# Fitting a minibinder to a fungal SAM domain-containing protein

The starting design is a helical minibinder of 94 residues, with no reliably predicted way of sitting on its target. That target is a SAM domain-containing protein from an unclassified Pseudogymnoascus, and the sequence used may be a single domain of it.

Target sequence: MSTMETLADILHSLGISEYLGSFIAAGFLTWTDLLDITEAELESLDVKRGHRRKLQRRIATERGLPKGTPLVPSPPVADV

Starting binder sequence: SKRKIRILRNFLKEIEKDFKETLDANAKGMMGSNEKYIAKLTRFLDLVNPLIVHLKKMIAKANPEDAKVIKKILKKAKKARKKIKKAKKKAENQ

In silico complex, binder last:
């Protein structure tokens, strides 16, 4: 299975294939690339909120995290 | 940046390989229908078109040395797009 087919297949399974081109044009060429996408990046690509939540849940599942885990842009820099 | 160029080359190579396999499958009557063949060709364009957009953005931001390498990839991507469009047009005219 090719890397591009994996990304396209996953987006298809989520019903958000409409964003495949936007992701590729922005340089997200693989599913692995997409795993680190931030909320801000999705907003800049005009991904609708409901679709962002579908993608968020799928990424959390891929990482072995609870489905409600948010897309984390950056932790606070205030180090303790 | 060498890693990103490598990823772009491999992405294009996978498209080119899968396109050639699709052409071969069609020639052997293994696509199931002309409509399925056209749909597969359209999927290749849906990958190649935004790849070309991304390559152009990279060239605009790259130093001259990297831009030269990325332009070679862009040239190959445009050639692949032309071949896919030609095959799709031929299939639509059947």
């Amino acid at each position: 299975m090719s890397t591009m087919e994996t990304l396209a297949d996953i987006l298809h399974s989520l019903g958000i294939s409409e964003y495949l081109g936007s992701f590729i044009a922005a340089g997200f060429l693989t599913w692995t690339d997409l795993l680190d996408i931030t909320e801000a990046e999705l907003e800049s690509l005009d991904v609708k909120r409901g679709h962002r939540r579908k993608l968020q849940r799928r990424i959390a599942t891929e990482r072995g995290l609870p489905k409600g885990t948010p897309l984390v842009p950056s932790p606070p820099v205030a180090d303790v | 940046s060498k890693r990103k160029i490598r990823i772009l080359r491999n992405f294009l190579k996978e498209i080119e390989k899968d396109f050639k396999e699709t052409l071969d499958a069609n020639a052997k009557g293994m696509m199931g229908s002309n409509e399925k063949y056209i749909a597969k060709l359209t999927r290749f364009l849906d990958l190649v078109n935004p790849l070309i957009v991304h390559l152009k953005k990279m060239i605009a931001k790259a130093n001259p040395e990297d831009a030269k390498v990325i332009k070679k990839i862009l040239k190959k991507a445009k050639k692949a797009r032309k071949k896919i469009k030609k095959a799709k047009k031929k299939a639509e005219n059947q």

All structures and binding changes here come from a computational model assessing predicted interfaces, not from measurement. Each candidate makes one edit to the baseline, the best binder so far.

## Proline on the binder's second helix

The first edit is proline 50 to tyrosine, at a position with no assignable contacts. Does this candidate show enhanced predicted affinity over the starting design? No, it is diminished. The pose remains uncertain, so contacts cannot explain the decline.

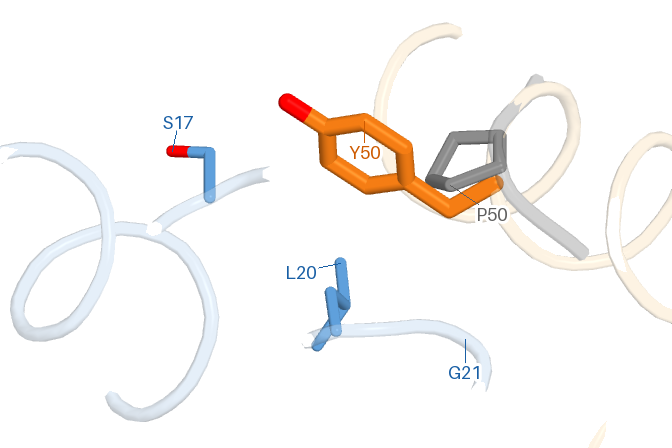
Proline 50 to tyrosine, with the old binder laid onto the new pose, the old side chain gray, the new one orange, and target Ser17, Leu20 and Gly21 blue. Dashes in these pictures mark polar contacts in a single prediction; the discussion ignores those that don't recur across predictions.

Again from the starting design, how does proline 50 to tryptophan affect affinity? Predicted affinity decreases, and proline stays. There is still no dependable pose to interpret.

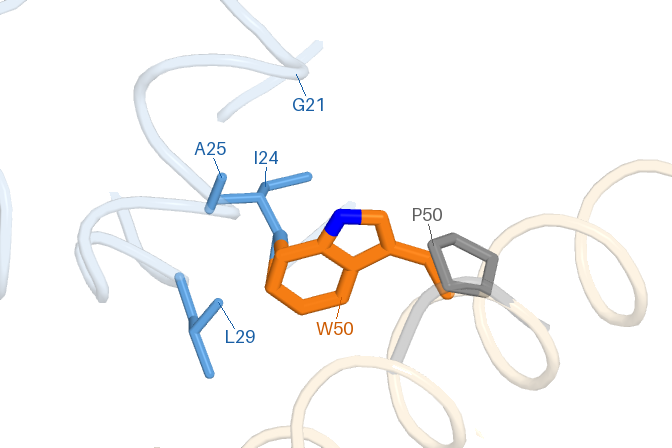
Proline 50 to tryptophan, with the old binder laid onto the new pose beside target Gly21, Ile24, Ala25 and Leu29.

## The first helix and target Leu29 and Met4

Binder Leu8 likewise has no assignable partner. What does leucine 8 to alanine do to binding? It greatly strengthens predicted binding, and this candidate becomes the baseline. A credible pose emerges, with Ala8 just grazing target Leu29. Since alanine adds so little contact, the likely benefit is the removal of obstructing bulk.

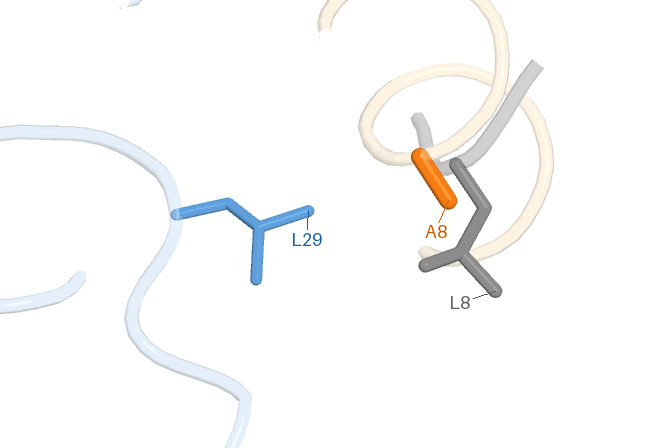
Leucine 8 to alanine, beside target Leu29.

In this baseline, binder Phe11 rests against target Met4, Ile24 and Leu29. Can phenylalanine 11 to leucine be regarded as beneficial? No, it is predicted to be highly detrimental. Leucine misses target Ile24, and binder Glu14 and Ile15 both lose their packing against target Met4. The broad ring probably spans this hydrophobic patch and helps seat the helix.

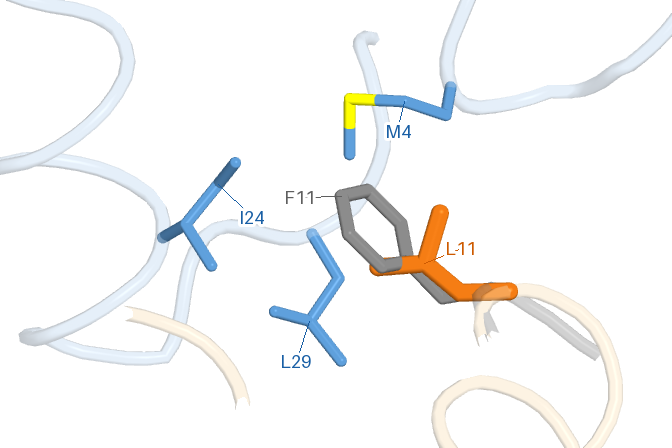
Phenylalanine 11 to leucine, with target Met4, Ile24 and Leu29.

Binder Ile15 lies against target Met4. Does isoleucine 15 to leucine enhance affinity over the baseline? No, predicted affinity is comparable, and isoleucine stays. Leucine meets the same methionine, suggesting that either shape serves at this size.

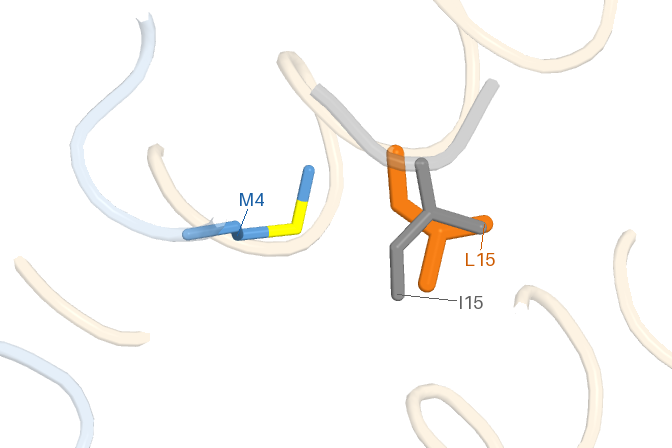
Isoleucine 15 to leucine, beside target Met4.

## The second helix opposite target Ala8

Binder Arg43 only brushes target Ala8. What effect does arginine 43 to lysine have on affinity? None is discernible in the prediction, so the baseline stands. Lysine finds no consistent target partner, but there is apparently little to lose.

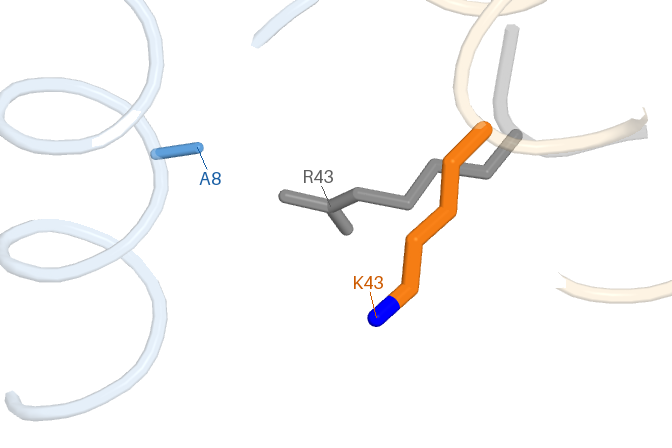
Arginine 43 to lysine, with target Ala8.

At that same glancing contact, what does arginine 43 to phenylalanine do? It strengthens modelled binding, and the edit is carried forward. The ring settles onto target Ala8, while binder Asp18 gains contact with target Met4. A flat, nonpolar face plausibly covers alanine's methyl group better than a flexible, charged chain does.

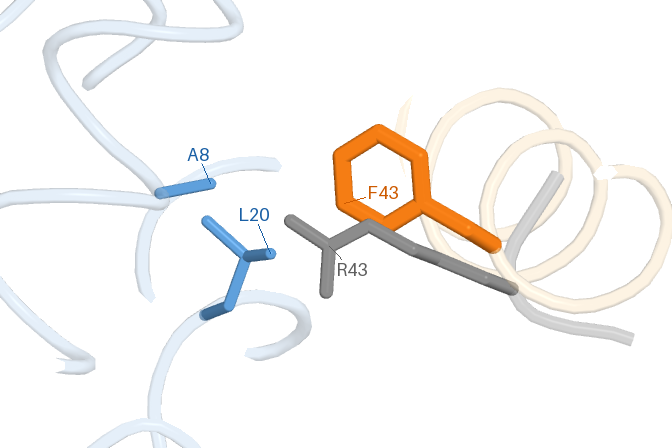
Arginine 43 to phenylalanine, with target Ala8 and Leu20.

## Around target Met4 and Glu5

Binder Ile15 still touches target Met4. Is isoleucine 15 to tryptophan beneficial for engaging the target? No, it is computed to be detrimental. Tryptophan keeps that contact, but binder Glu14 loses its own packing against the methionine. Unlike leucine, the large ring may crowd its neighbour.

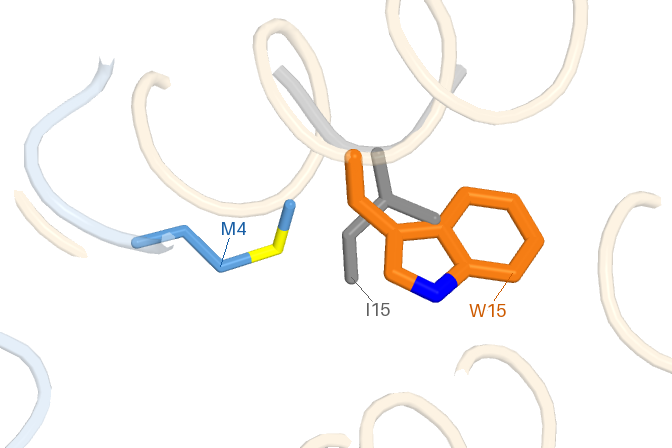
Isoleucine 15 to tryptophan, beside target Met4.

Binder Asp18 touches target Met4 and sits near target Glu5, another negative charge. Does aspartate 18 to phenylalanine enhance affinity? No, expected affinity is comparable, and aspartate stays. The ring contacts target Ser2, Met4 and Glu5, and binder Glu14 gains a hydrogen bond to that serine, but binder Ile15 loses the methionine. The gains and the loss may cancel.

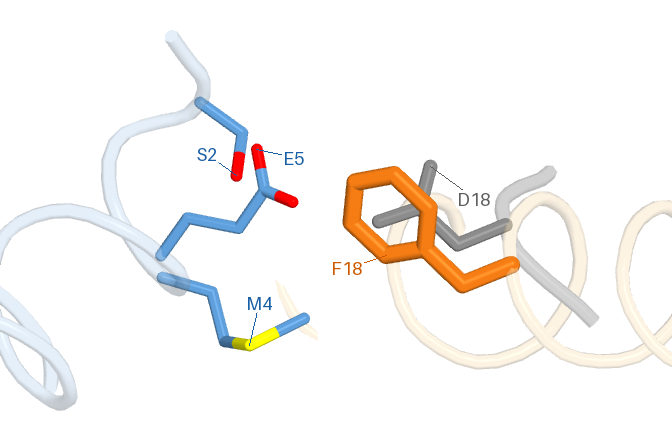
Aspartate 18 to phenylalanine, with target Ser2, Met4 and Glu5.

## The hydrophobic patch around target Ile24

Binder Leu51 skims target Ile24 and Leu29. How does leucine 51 to isoleucine affect affinity? Predicted affinity decreases. Isoleucine actually sits more fully against both residues, so the contacts do not explain the result.

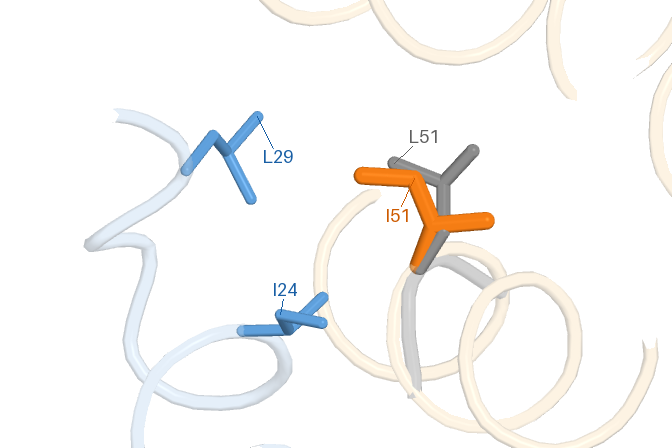
Leucine 51 to isoleucine, with target Ile24 and Leu29.

Binder Ala8 makes only light contact with target Leu29. What does alanine 8 to isoleucine do to binding? It greatly weakens predicted binding. Isoleucine presses against that leucine, but binder Arg3 loses its salt bridge to target Asp33. Binder His54 also trades packing against target Leu29 for a hydrogen bond to the backbone of target Ala25. As with the original leucine, bulk here seems to disturb the surrounding fit.

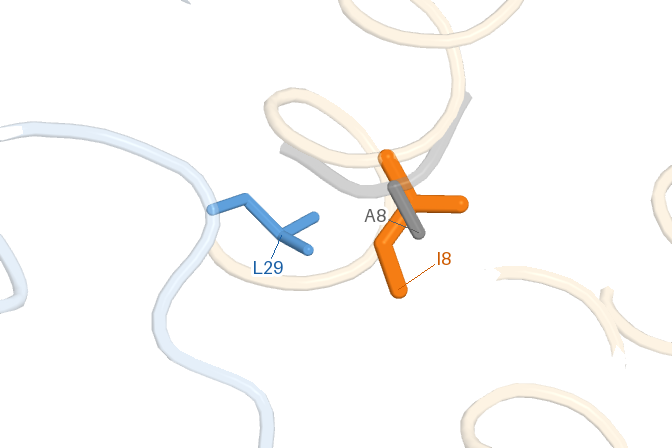
Alanine 8 to isoleucine, beside target Leu29.

Binder Leu47 nestles against target Met4 and Leu20. Can leucine 47 to arginine be considered beneficial? No, it is predicted to be strongly detrimental. Arginine keeps only the methionine, while binder Asp18 loses target Met4 and binder Phe43 loses target Ala8. A long, charged chain is probably hard to accommodate on this oily surface.

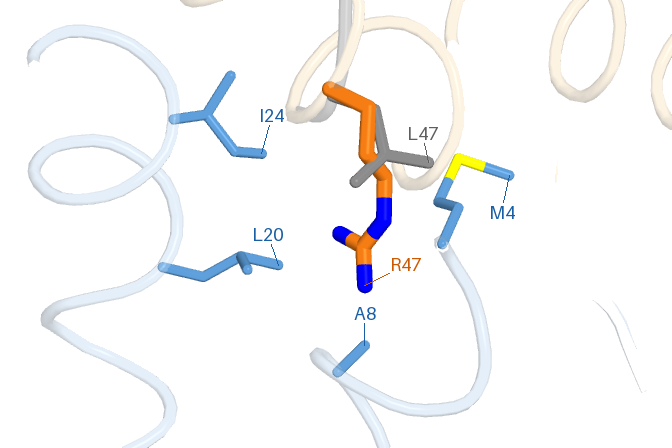
Leucine 47 to arginine, with target Met4, Ala8, Leu20 and Ile24.

Starting from the same leucine contacts, does leucine 47 to valine enhance affinity? Yes, predicted affinity is enhanced, making this candidate the baseline. Valine meets target Met4 and exchanges target Leu20 for Ile24, while binder Glu14 gains packing against target Thr3. The shorter nonpolar chain may let the surfaces settle together more comfortably.

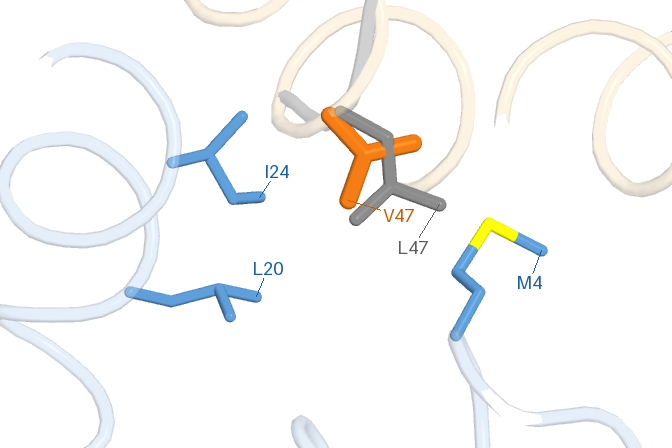
Leucine 47 to valine, with target Met4, Leu20 and Ile24.

## The surface at target Gly21 and Ala25

Binder Pro50 now rests on target Gly21, Ile24 and Ala25. What is the effect of proline 50 to isoleucine on affinity? Computed affinity falls sharply. The binder can no longer be placed reliably. Together with the tyrosine and tryptophan results, this suggests that larger side chains fit poorly here.

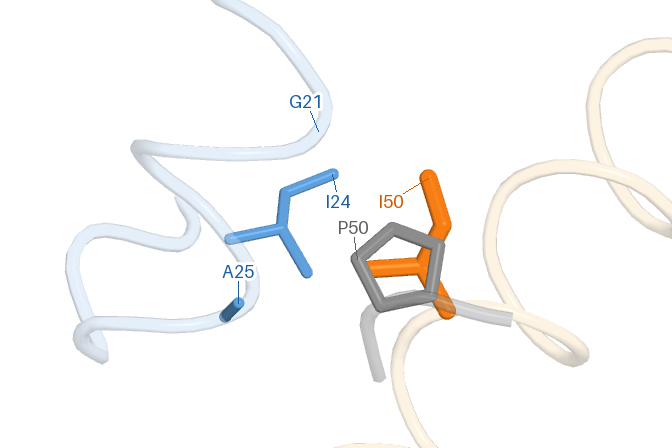
Proline 50 to isoleucine, with target Gly21, Ile24 and Ala25.

Against that same surface, what does proline 50 to aspartate do? It greatly weakens predicted binding. Aspartate retains proline's partners. Binder Phe43 and Leu51 gain packing against target Leu20 and Leu29 respectively, while binder Ile15 loses target Met4. The cost may lie in burying a charge, or in losing the compact ring and backbone constraint that every replacement here removes.

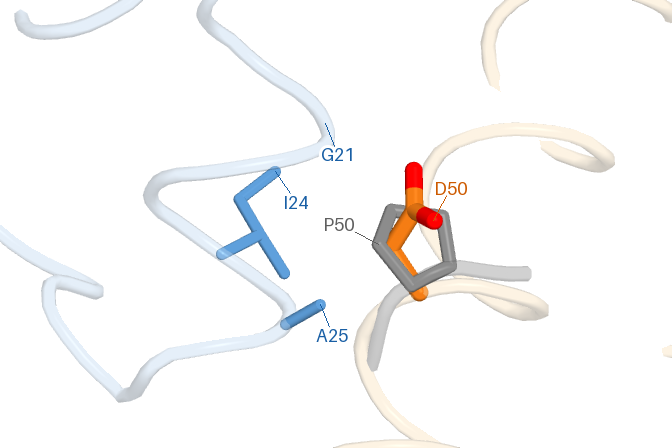
Proline 50 to aspartate, with target Gly21, Ile24 and Ala25.

## The target's amino-terminal end

Binder Glu14 lies against target Ser2 and Thr3, hydrogen bonding to the backbone of target Thr3 and Met4 and to the threonine's side chain. Is glutamate 14 to phenylalanine beneficial? No, it is modelled as severely detrimental. Only the serine contact survives. Glutamate probably caps the exposed backbone amides at the start of the target helix, which a nonpolar ring cannot do.

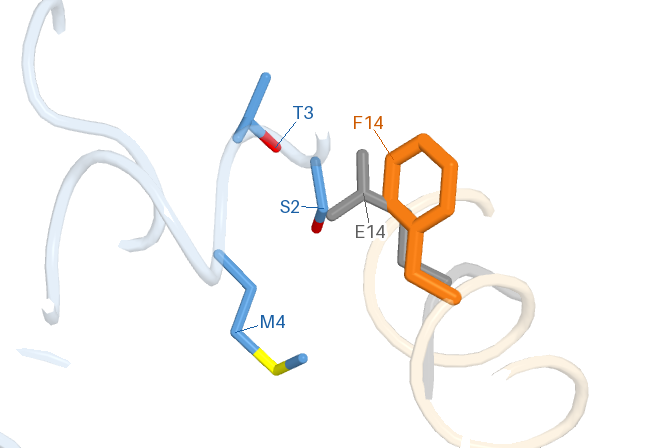
Glutamate 14 to phenylalanine, with target Ser2, Thr3 and Met4.

Within the same hydrogen bond network, does glutamate 14 to leucine enhance affinity? No, predicted affinity is greatly diminished. Leucine also touches only target Ser2, and binder Lys40 loses its salt bridge to target Glu5. Similar declines with differently shaped replacements point to the missing hydrogen bonds as the likely cause.

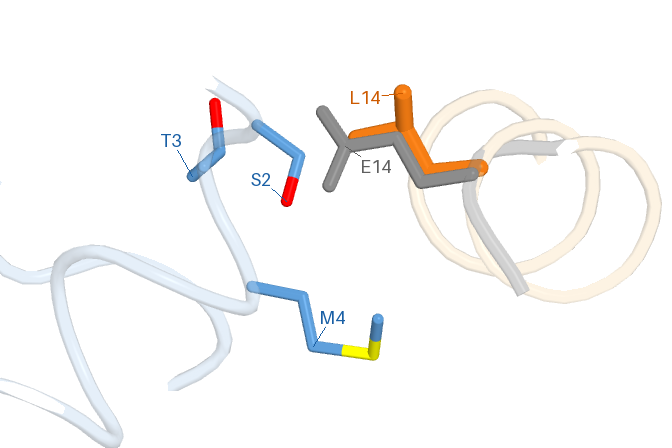
Glutamate 14 to leucine, with target Ser2, Thr3 and Met4.

## The whole interface

The best design overall combines leucine 8 to alanine, arginine 43 to phenylalanine and leucine 47 to valine. Its predicted binding is far better than that of the starting design, and its interface is modelled with confidence.

Final binder sequence: SKRKIRIARNFLKEIEKDFKETLDANAKGMMGSNEKYIAKLTFFLDVVNPLIVHLKKMIAKANPEDAKVIKKILKKAKKARKKIKKAKKKAENQ

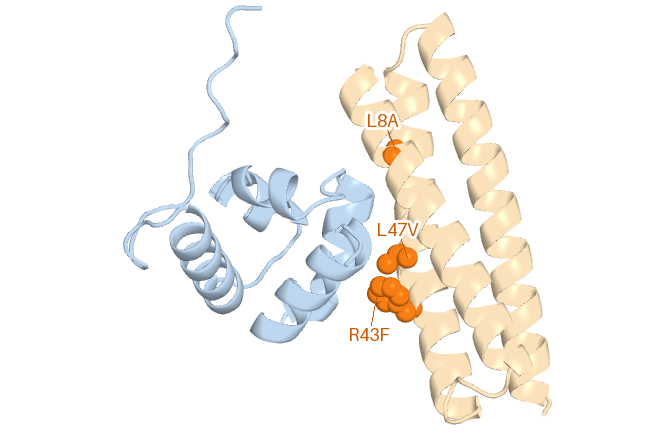
The final complex, with the target pale blue, the binder pale orange, and side chains that differ from the start as orange spheres.

The predictions favor a binder that covers target Met4, Ile24 and Leu29 with closely fitted nonpolar side chains. On the binder, that means an aromatic Phe11, a compact Val47, a medium-sized isoleucine or leucine at position 15, and leucine over isoleucine at 51. They also favor the ring of Phe43 over target Ala8, a small alanine at binder position 8, and Pro50 against target Gly21, Ile24 and Ala25.

Among polar contacts, the predictions most clearly favor binder Glu14 and its hydrogen bonds at the start of the target helix. Binder Arg3 and Lys40 form salt bridges with target Asp33 and Glu5 respectively, and binder Lys57 hydrogen bonds to the backbone of target Ala25, though no edit tests these directly.

The changes to avoid on the binder, by these predictions, are bulk at 8, a very large ring at 15, loss of the ring at 11, a nonpolar residue at 14, a long charged chain at 47, and replacement of the proline at 50.